# Tuning a minibinder against a head decoration protein

The target is the head decoration protein from Hyphomicrobiales.

Target sequence: MGRALRTATWDEPTAVSDVLKSEKEGHFCRGVGVIKSGAGVCDIGLVLGKILTGAATATAKAGGNTGTGTVGAVAVNQGAKTGVYKVRFTAATVFQVLDPDGNVIGGNGATGTAFADDLGFTIAAGGTAFIAGDGFDITVAAGSGKLVAYDPTANDGSQIADSVLLHKVDATSADVAGAVILANGPAEISPAGLKWGANVTTQAHRDAALAVLAKKLILARQSA

Starting binder sequence: SPQETIKVTLQLYGVKVSGKDLTNEDVKELADKSSRKDDIIEALEALADMSGDENLMKLKKFLQ

Structure prediction before any mutation:
Amino acid sequence: MGRALRTATWDEPTAVSDVLKSEKEGHFCRGVGVIKSGAGVCDIGLVLGKILTGAATATAKAGGNTGTGTVGAVAVNQGAKTGVYKVRFTAATVFQVLDPDGNVIGGNGATGTAFADDLGFTIAAGGTAFIAGDGFDITVAAGSGKLVAYDPTANDGSQIADSVLLHKVDATSADVAGAVILANGPAEISPAGLKWGANVTTQAHRDAALAVLAKKLILARQSA
Amino acid sequence: SPQETIKVTLQLYGVKVSGKDLTNEDVKELADKSSRKDDIIEALEALADMSGDENLMKLKKFLQ
């Protein structure tokens, strides 16, 4: 003889006030963005990520190389920065990679062995060996800056929470410009009112997103 | 769990982590080796502050 039904209030937020509990300075915490075509129907409270990186392209360093080896396909991994990664050989088969900020990443690379860090690639040896000073510039293009559902499996920057959608949009077939978002705090949100993309499958995914939003002063409060 | 959330946070910034539980020393070493150290530390501190979890607060203190 326990209670047969929980009190049902609604299936999901129907208004901004179901998600956004307070904000400072009227609408200064709100912004606008473009929801990317293919994102489907996006409801009020959807946690969004932003596409920050695009494709990577490799070219020989300025002045060209003595060695005739080549860079294979370049994968852009989680945490990659936009800009130029510098691959520079220190010996015939050994290279270092500098990220766009000048940090050495991934330790020593070797020809024929997959380099795996911000970028994934393999350099194949050619008929003429590389010499110290040879190298490649790998340019990671800036992403579109468009918004999609926060996706912790993504590699393009949308794996980091950015904002919360404040109205329903349908981006199934086209970009939706002028989408209103909660972009920054100081603001208070209800965790229960948030919506999550299909690839957010664990509490750890949700907590990680909330921690990022908290650094933007978008603070989740449990309802008492 | 706090361990799962720490690992996810590290992974989102491109840090490779094993399946074993991480000590505070492990987390600091992984963050220190990353070119995104500041972002990682800020996210972990926010995670601690948001949750109030005892182990995350100890990690926050350790990273300071």

All structures here are modeled, so every effect on binding is a prediction, not a measurement.

## Step 1: p.Pro2Ile, p.Leu12Pro, p.Leu56Ala

Problem: What do p.Pro2Ile in helix 1, p.Leu12Pro in the following loop and p.Leu56Ala in helix 4 do to the starting binder?

Solution: The variant outperforms it in silico and becomes the reference, the design that further mutations build on. Leu12 rested against target Pro152 and Gln159. Pro12 sits against target Gln159 and Ile160, and its backbone hydrogen-bonds to Gln159 and the Gly79 backbone. Proline may stiffen the loop in a useful shape, though the other mutations, which make no lasting target contact, could contribute.

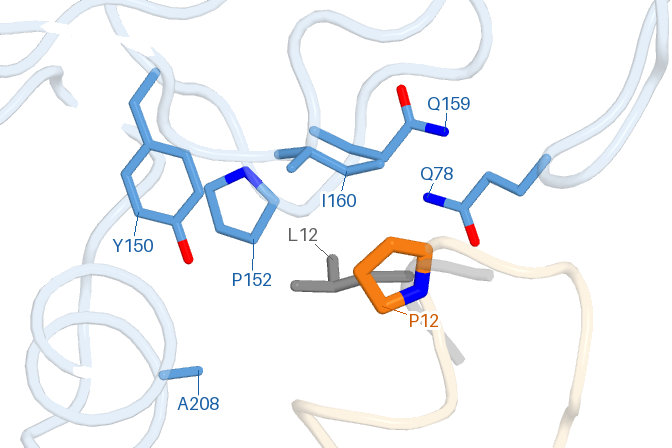
Binder p.Leu12Pro, old side chain gray and new orange, with target residues including Pro152, Gln159 and Ile160 in blue. Dashes in these pictures mark polar contacts in a single prediction; the text goes by what most predictions agree on, which may be fewer bonds.

## Step 2: p.Arg36Lys

Problem: How does p.Arg36Lys, which keeps a positive charge in a binder loop, fare?

Solution: It is expected to reduce affinity sharply and is dropped. Like arginine, lysine touches target Gly79 and hydrogen-bonds to its backbone. Binder Met50 loses target Ala214, but that hardly explains so large an effect.

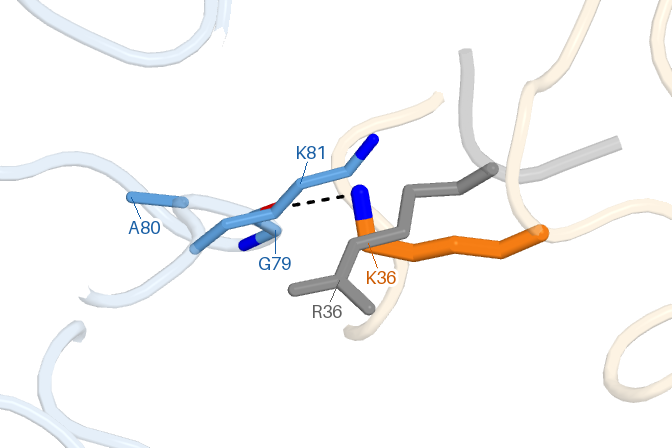
Binder p.Arg36Lys with target Gly79, Ala80 and Lys81.

## Step 3: p.Met50Val

Problem: What follows from p.Met50Val in the binder's helix 3?

Solution: This is a much poorer predicted binder, so methionine stays. Met50 lies across target Leu210, Ala211 and Ala214, whereas valine only grazes the two alanines. The short, branched side chain probably lacks the reach to cover this nonpolar patch.

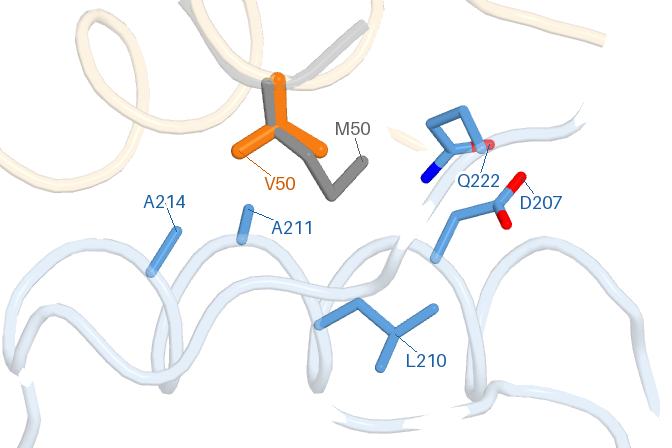
Binder p.Met50Val with target Leu210, Ala211 and Ala214.

## Step 4: p.Glu42Phe, p.Leu47Arg

Problem: How does helix 3 respond to p.Glu42Phe with p.Leu47Arg?

Solution: The pair underperforms badly in silico and is discarded. In the reference, Glu42 leans on target Lys215 and Leu47 on target Ala211; the variant cannot be placed reliably. Removing an acid near lysine or pushing a charge against alanine could each be responsible.

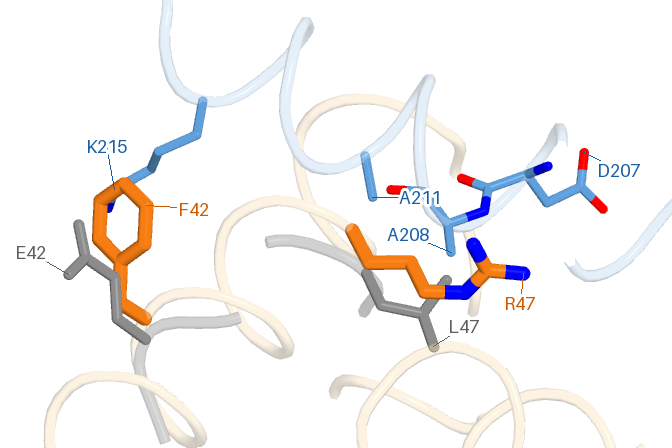
Binder p.Glu42Phe and p.Leu47Arg overlaid on the reference pose, with target Ala211 and Lys215.

## Step 5: p.Arg36Tyr

Problem: What happens when p.Arg36Tyr puts an aromatic ring in the binder loop?

Solution: The result is a better predicted binder and the new reference. Tyr36 keeps arginine's contacts with target Gly79 and adds a hydrogen bond to the target Ala80 backbone. Binder Ser35 now hydrogen-bonds to target Lys81, and binder Asp39 forms a salt bridge with target Lys215, although Pro12 loses its bond to Gly79. Tyrosine may seat this region more snugly than either flexible, basic residue.

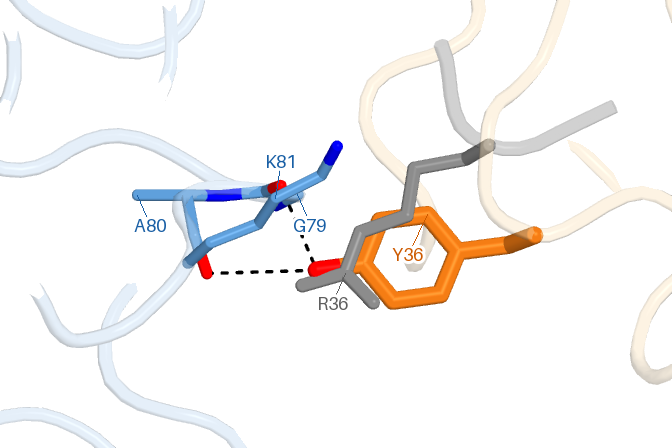
Binder p.Arg36Tyr with target Gly79, Ala80 and Lys81.

## Step 6: p.Glu4Arg, p.Pro12Arg, p.Ala43Gly

Problem: What comes of combining p.Glu4Arg in helix 1, p.Pro12Arg in the loop and p.Ala43Gly in helix 3?

Solution: Predicted affinity falls steeply, and the reference stands. Glu4 had touched target Ala204, Pro12 had met target Gln159 and Ile160, and Ala43 had brushed the target helix around Val212. No trustworthy complex emerges now. Losing proline and gaining glycine may loosen the backbone, but the mutations cannot be judged separately.

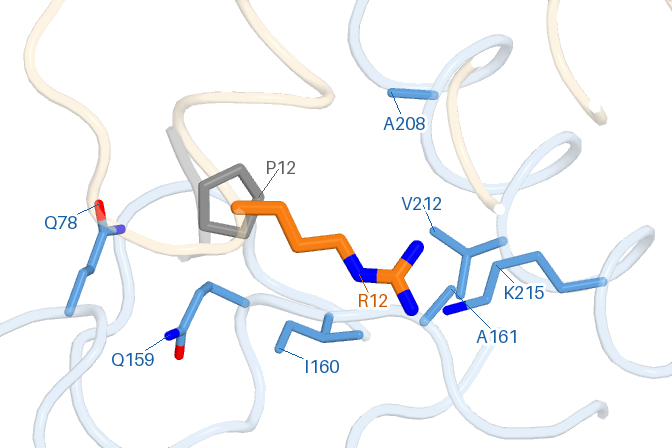
Binder p.Pro12Arg overlaid on the reference pose, with target Gln78, Gln159 and Ile160.

## Step 7: p.Asp39Trp, p.Met50Trp

Problem: What is the effect of p.Asp39Trp and p.Met50Trp on helix 3?

Solution: Together they are expected to reduce affinity greatly, and neither is kept. The binding arrangement becomes uncertain. Tryptophan cannot reproduce Asp39's salt bridge to target Lys215, and its rigid rings may not fit where Met50 met target Asp207 and Leu210.

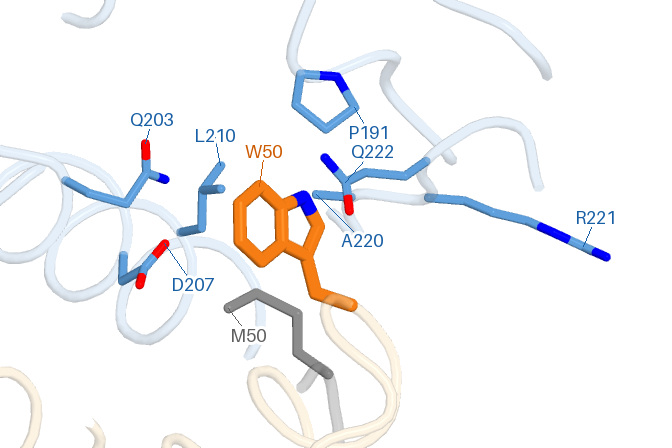
Binder p.Met50Trp with target Asp207, Leu210 and Gln222.

## Step 8: p.Thr9Val, p.Tyr13Phe

Problem: What if p.Thr9Val in helix 1 and p.Tyr13Phe in the adjoining loop each remove a hydroxyl?

Solution: The variant strongly underperforms in silico and is set aside. Val9 settles against target Ala208, which threonine only skimmed. Phe13 retains tyrosine's contact with target Ile160, while binder Pro12 loses its own. These modest shifts leave the size of the drop unexplained.

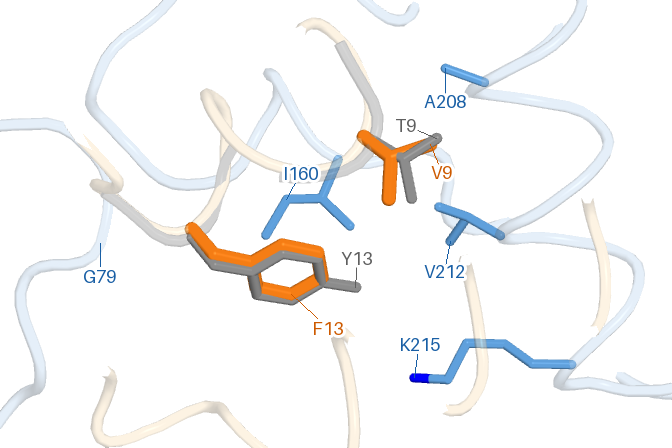
Binder p.Thr9Val and p.Tyr13Phe with target Ile160 and Ala208.

## Step 9: p.Val8Arg, p.Asp39Leu, p.Met50Pro

Problem: How do p.Val8Arg in helix 1 and p.Asp39Leu and p.Met50Pro in helix 3 play out?

Solution: They make a far poorer predicted binder, so the reference holds. No dependable bound structure appears. Arginine brings bulk and charge where Val8 met target Ala204, His205 and Ala208, and leucine cannot form the salt bridge to target Lys215. Proline may distort the binder helix facing target Leu210. Any of these could be costly.

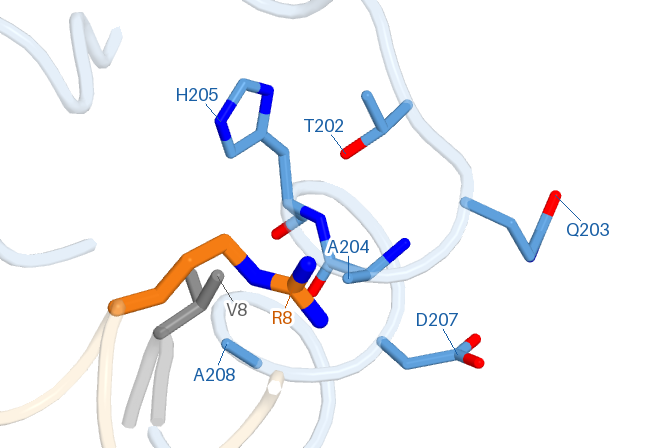
Binder p.Val8Arg overlaid on the reference pose, with target Ala204, His205 and Ala208.

## Step 10: p.Val8Ser

Problem: What does the small, polar side chain of p.Val8Ser do in helix 1?

Solution: Predicted binding is essentially unchanged, and the reference keeps valine. Of valine's target partners Ala204, His205 and Ala208, serine retains only Ala204. Valine's broader contact therefore seems dispensable, though a new contact between binder Ala46 and target Lys215 may compensate.

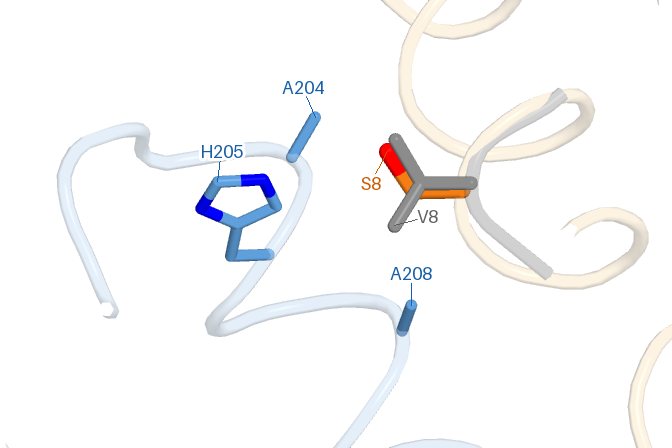
Binder p.Val8Ser with target Ala204, His205 and Ala208.

## Step 11: p.Glu42Trp

Problem: How does p.Glu42Trp in helix 3 compare with the reference?

Solution: It underperforms by a wide margin in silico, so glutamate remains. Both side chains lie against target Lys215, but only glutamate offers an opposite charge. That attraction may matter even without a modeled salt bridge.

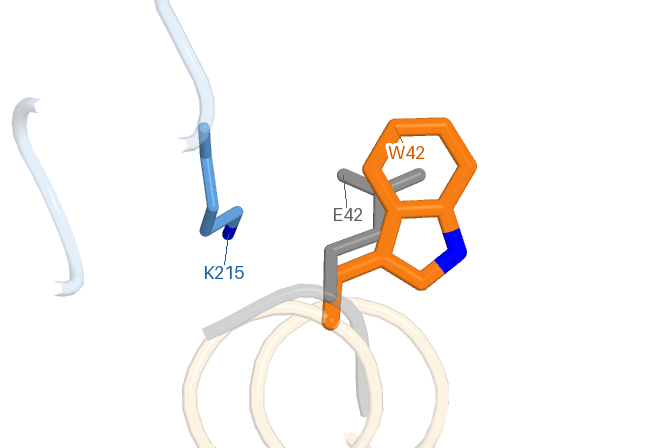
Binder p.Glu42Trp with target Lys215.

## Step 12: p.Val8Ala, p.Glu45Val

Problem: What results from pairing p.Val8Ala in helix 1 with p.Glu45Val in helix 3?

Solution: The pair is expected to enhance affinity, and both mutations join the reference. Ala8 keeps target Ala204 and His205 but gives up Ala208. Binder position 45 has no persistent target contact before or after. Alanine favors helices more than valine does, which might help, but the contacts do not explain the gain and neither mutation is isolated.

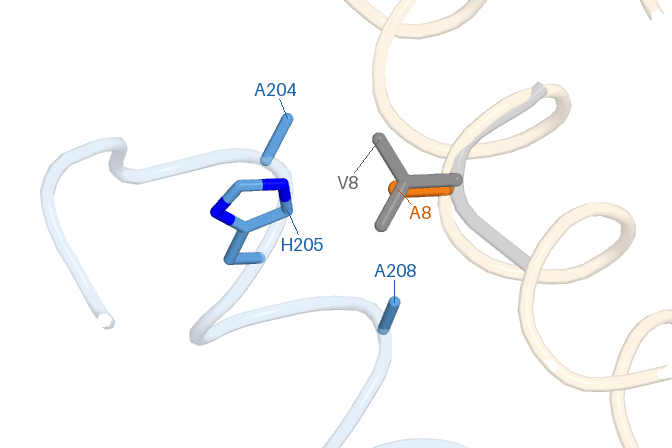
Binder p.Val8Ala with target Ala204, His205 and Ala208.

## Step 13: p.Glu4Met, p.Lys16Asn, p.Glu42Gln

Problem: What if p.Glu4Met in helix 1, p.Lys16Asn in a loop and p.Glu42Gln in helix 3 each remove a charge?

Solution: The variant is a much poorer predicted binder and is not adopted. Binder position 4 still barely reaches target Ala204, and position 16 trades a faint contact with target Asp117 for one with Gln78. Gln42 only brushes target Lys215, where glutamate sat closely. This fits a preference for an acid there, without proving it.

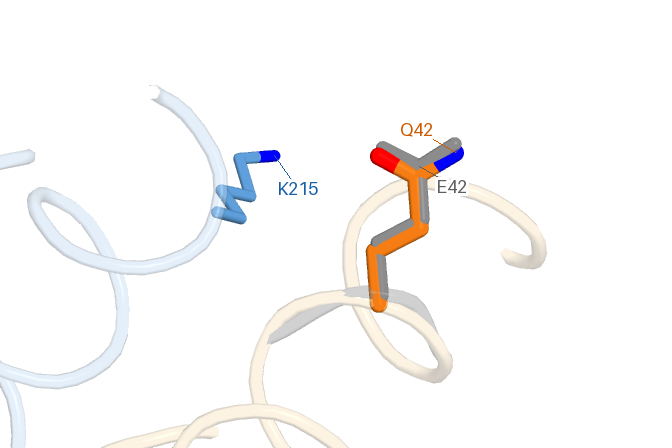
Binder p.Glu42Gln with target Lys215.

## Step 14: p.Ala8Tyr

Problem: How does helix 1 respond to p.Ala8Tyr?

Solution: The mutation is expected to reduce affinity, so alanine stays. Tyrosine meets the same target residues, Ala204 and His205, while binder Thr5 gains target Ala208. The ring finds no new partner and may be awkward to fit between the helices.

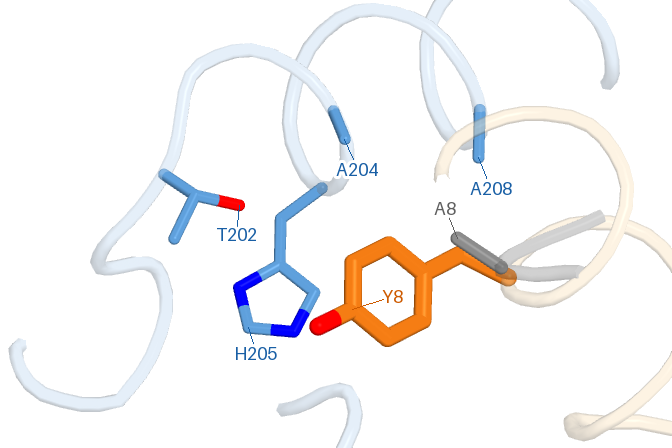
Binder p.Ala8Tyr with target Thr202, Ala204, His205 and Ala208.

## Step 15: p.Lys16Ile, p.Asp39Tyr

Problem: What do p.Lys16Ile in the loop and p.Asp39Tyr in helix 3 do together?

Solution: In silico they underperform severely, leaving the reference unchanged. The variant has no convincing placement on the target. Lys16 had only grazed target Asp117, whereas Asp39 had formed the salt bridge to target Lys215, so losing the acid is the likelier cause.

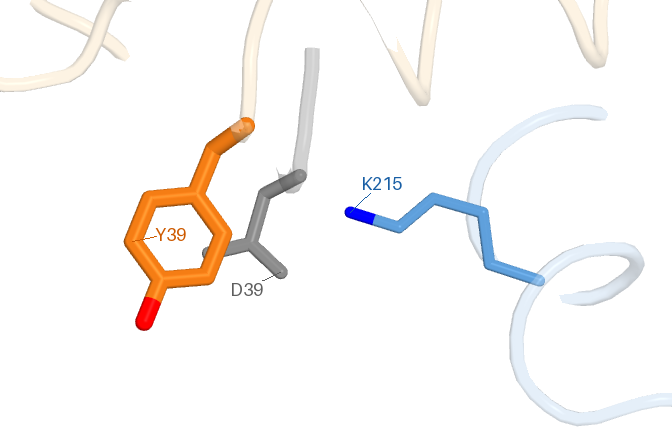
Binder p.Asp39Tyr with target Lys215.

## Step 16: p.Ala31Val

Problem: What does p.Ala31Val do in the binder's helix 2?

Solution: It performs about level with the reference in silico and is not carried forward. Neither side chain engages the target consistently, which fits the neutral result.

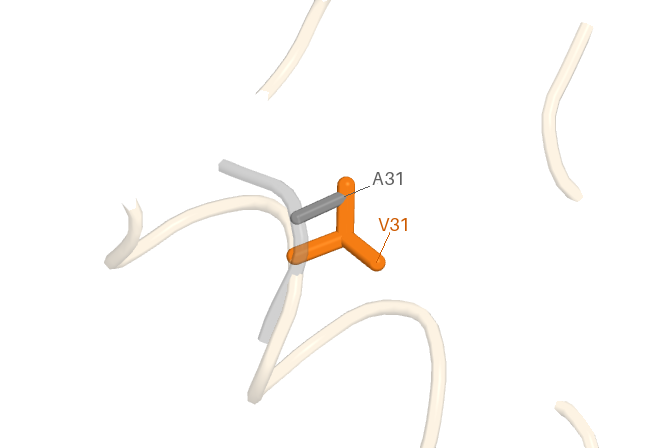
Binder p.Ala31Val, with no target residue near enough to draw.

## What this target wants from a binder

The best design comes from step 12 and is a far better predicted binder than the start. It carries p.Pro2Ile, p.Val8Ala, p.Leu12Pro, p.Arg36Tyr, p.Glu45Val and p.Leu56Ala.

Final binder sequence: SIQETIKATLQPYGVKVSGKDLTNEDVKELADKSSYKDDIIEALVALADMSGDENAMKLKKFLQ

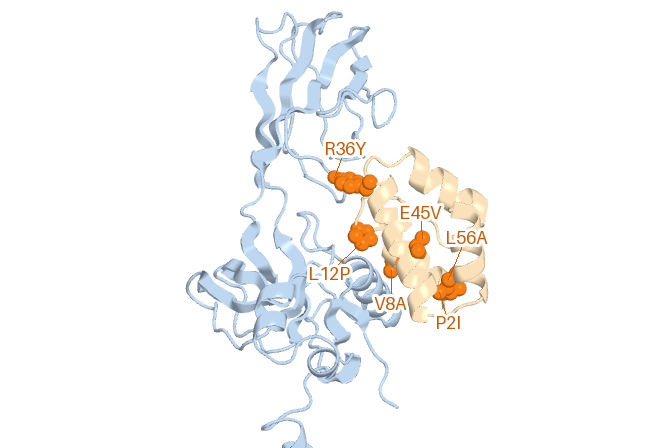
The final complex, target pale blue and binder pale orange, with side chains that differ from the start as orange spheres.

The predictions favor a binder that covers the target helix from Ala204 to Lys215. At one end, binder Thr5 and a compact residue at position 8 meet target Ala204. In the middle, nonpolar binder Ala46, Leu47 and the long, flexible Met50 gather around target Ala211. At the other end, the binder acids Asp39 and Glu42 complement target Lys215, with Ala43 alongside.

Against the target's loops, the favored design places binder Pro12 at target Gln159 and binder Tyr13 at target Ile160. Binder Ser35 hydrogen-bonds to target Lys81, and binder Tyr36, the only gain traced to a single mutation, bonds to the backbone of target Gly79 and Ala80.

The predictions disfavor tyrosine at binder position 8, lysine at 36, tryptophan at 42 and valine at 50. With less certainty, because the mutations came in groups, they also argue against replacing Asp39, putting arginine at 8, 12 or 47, and removing both hydroxyls from Thr9 and Tyr13.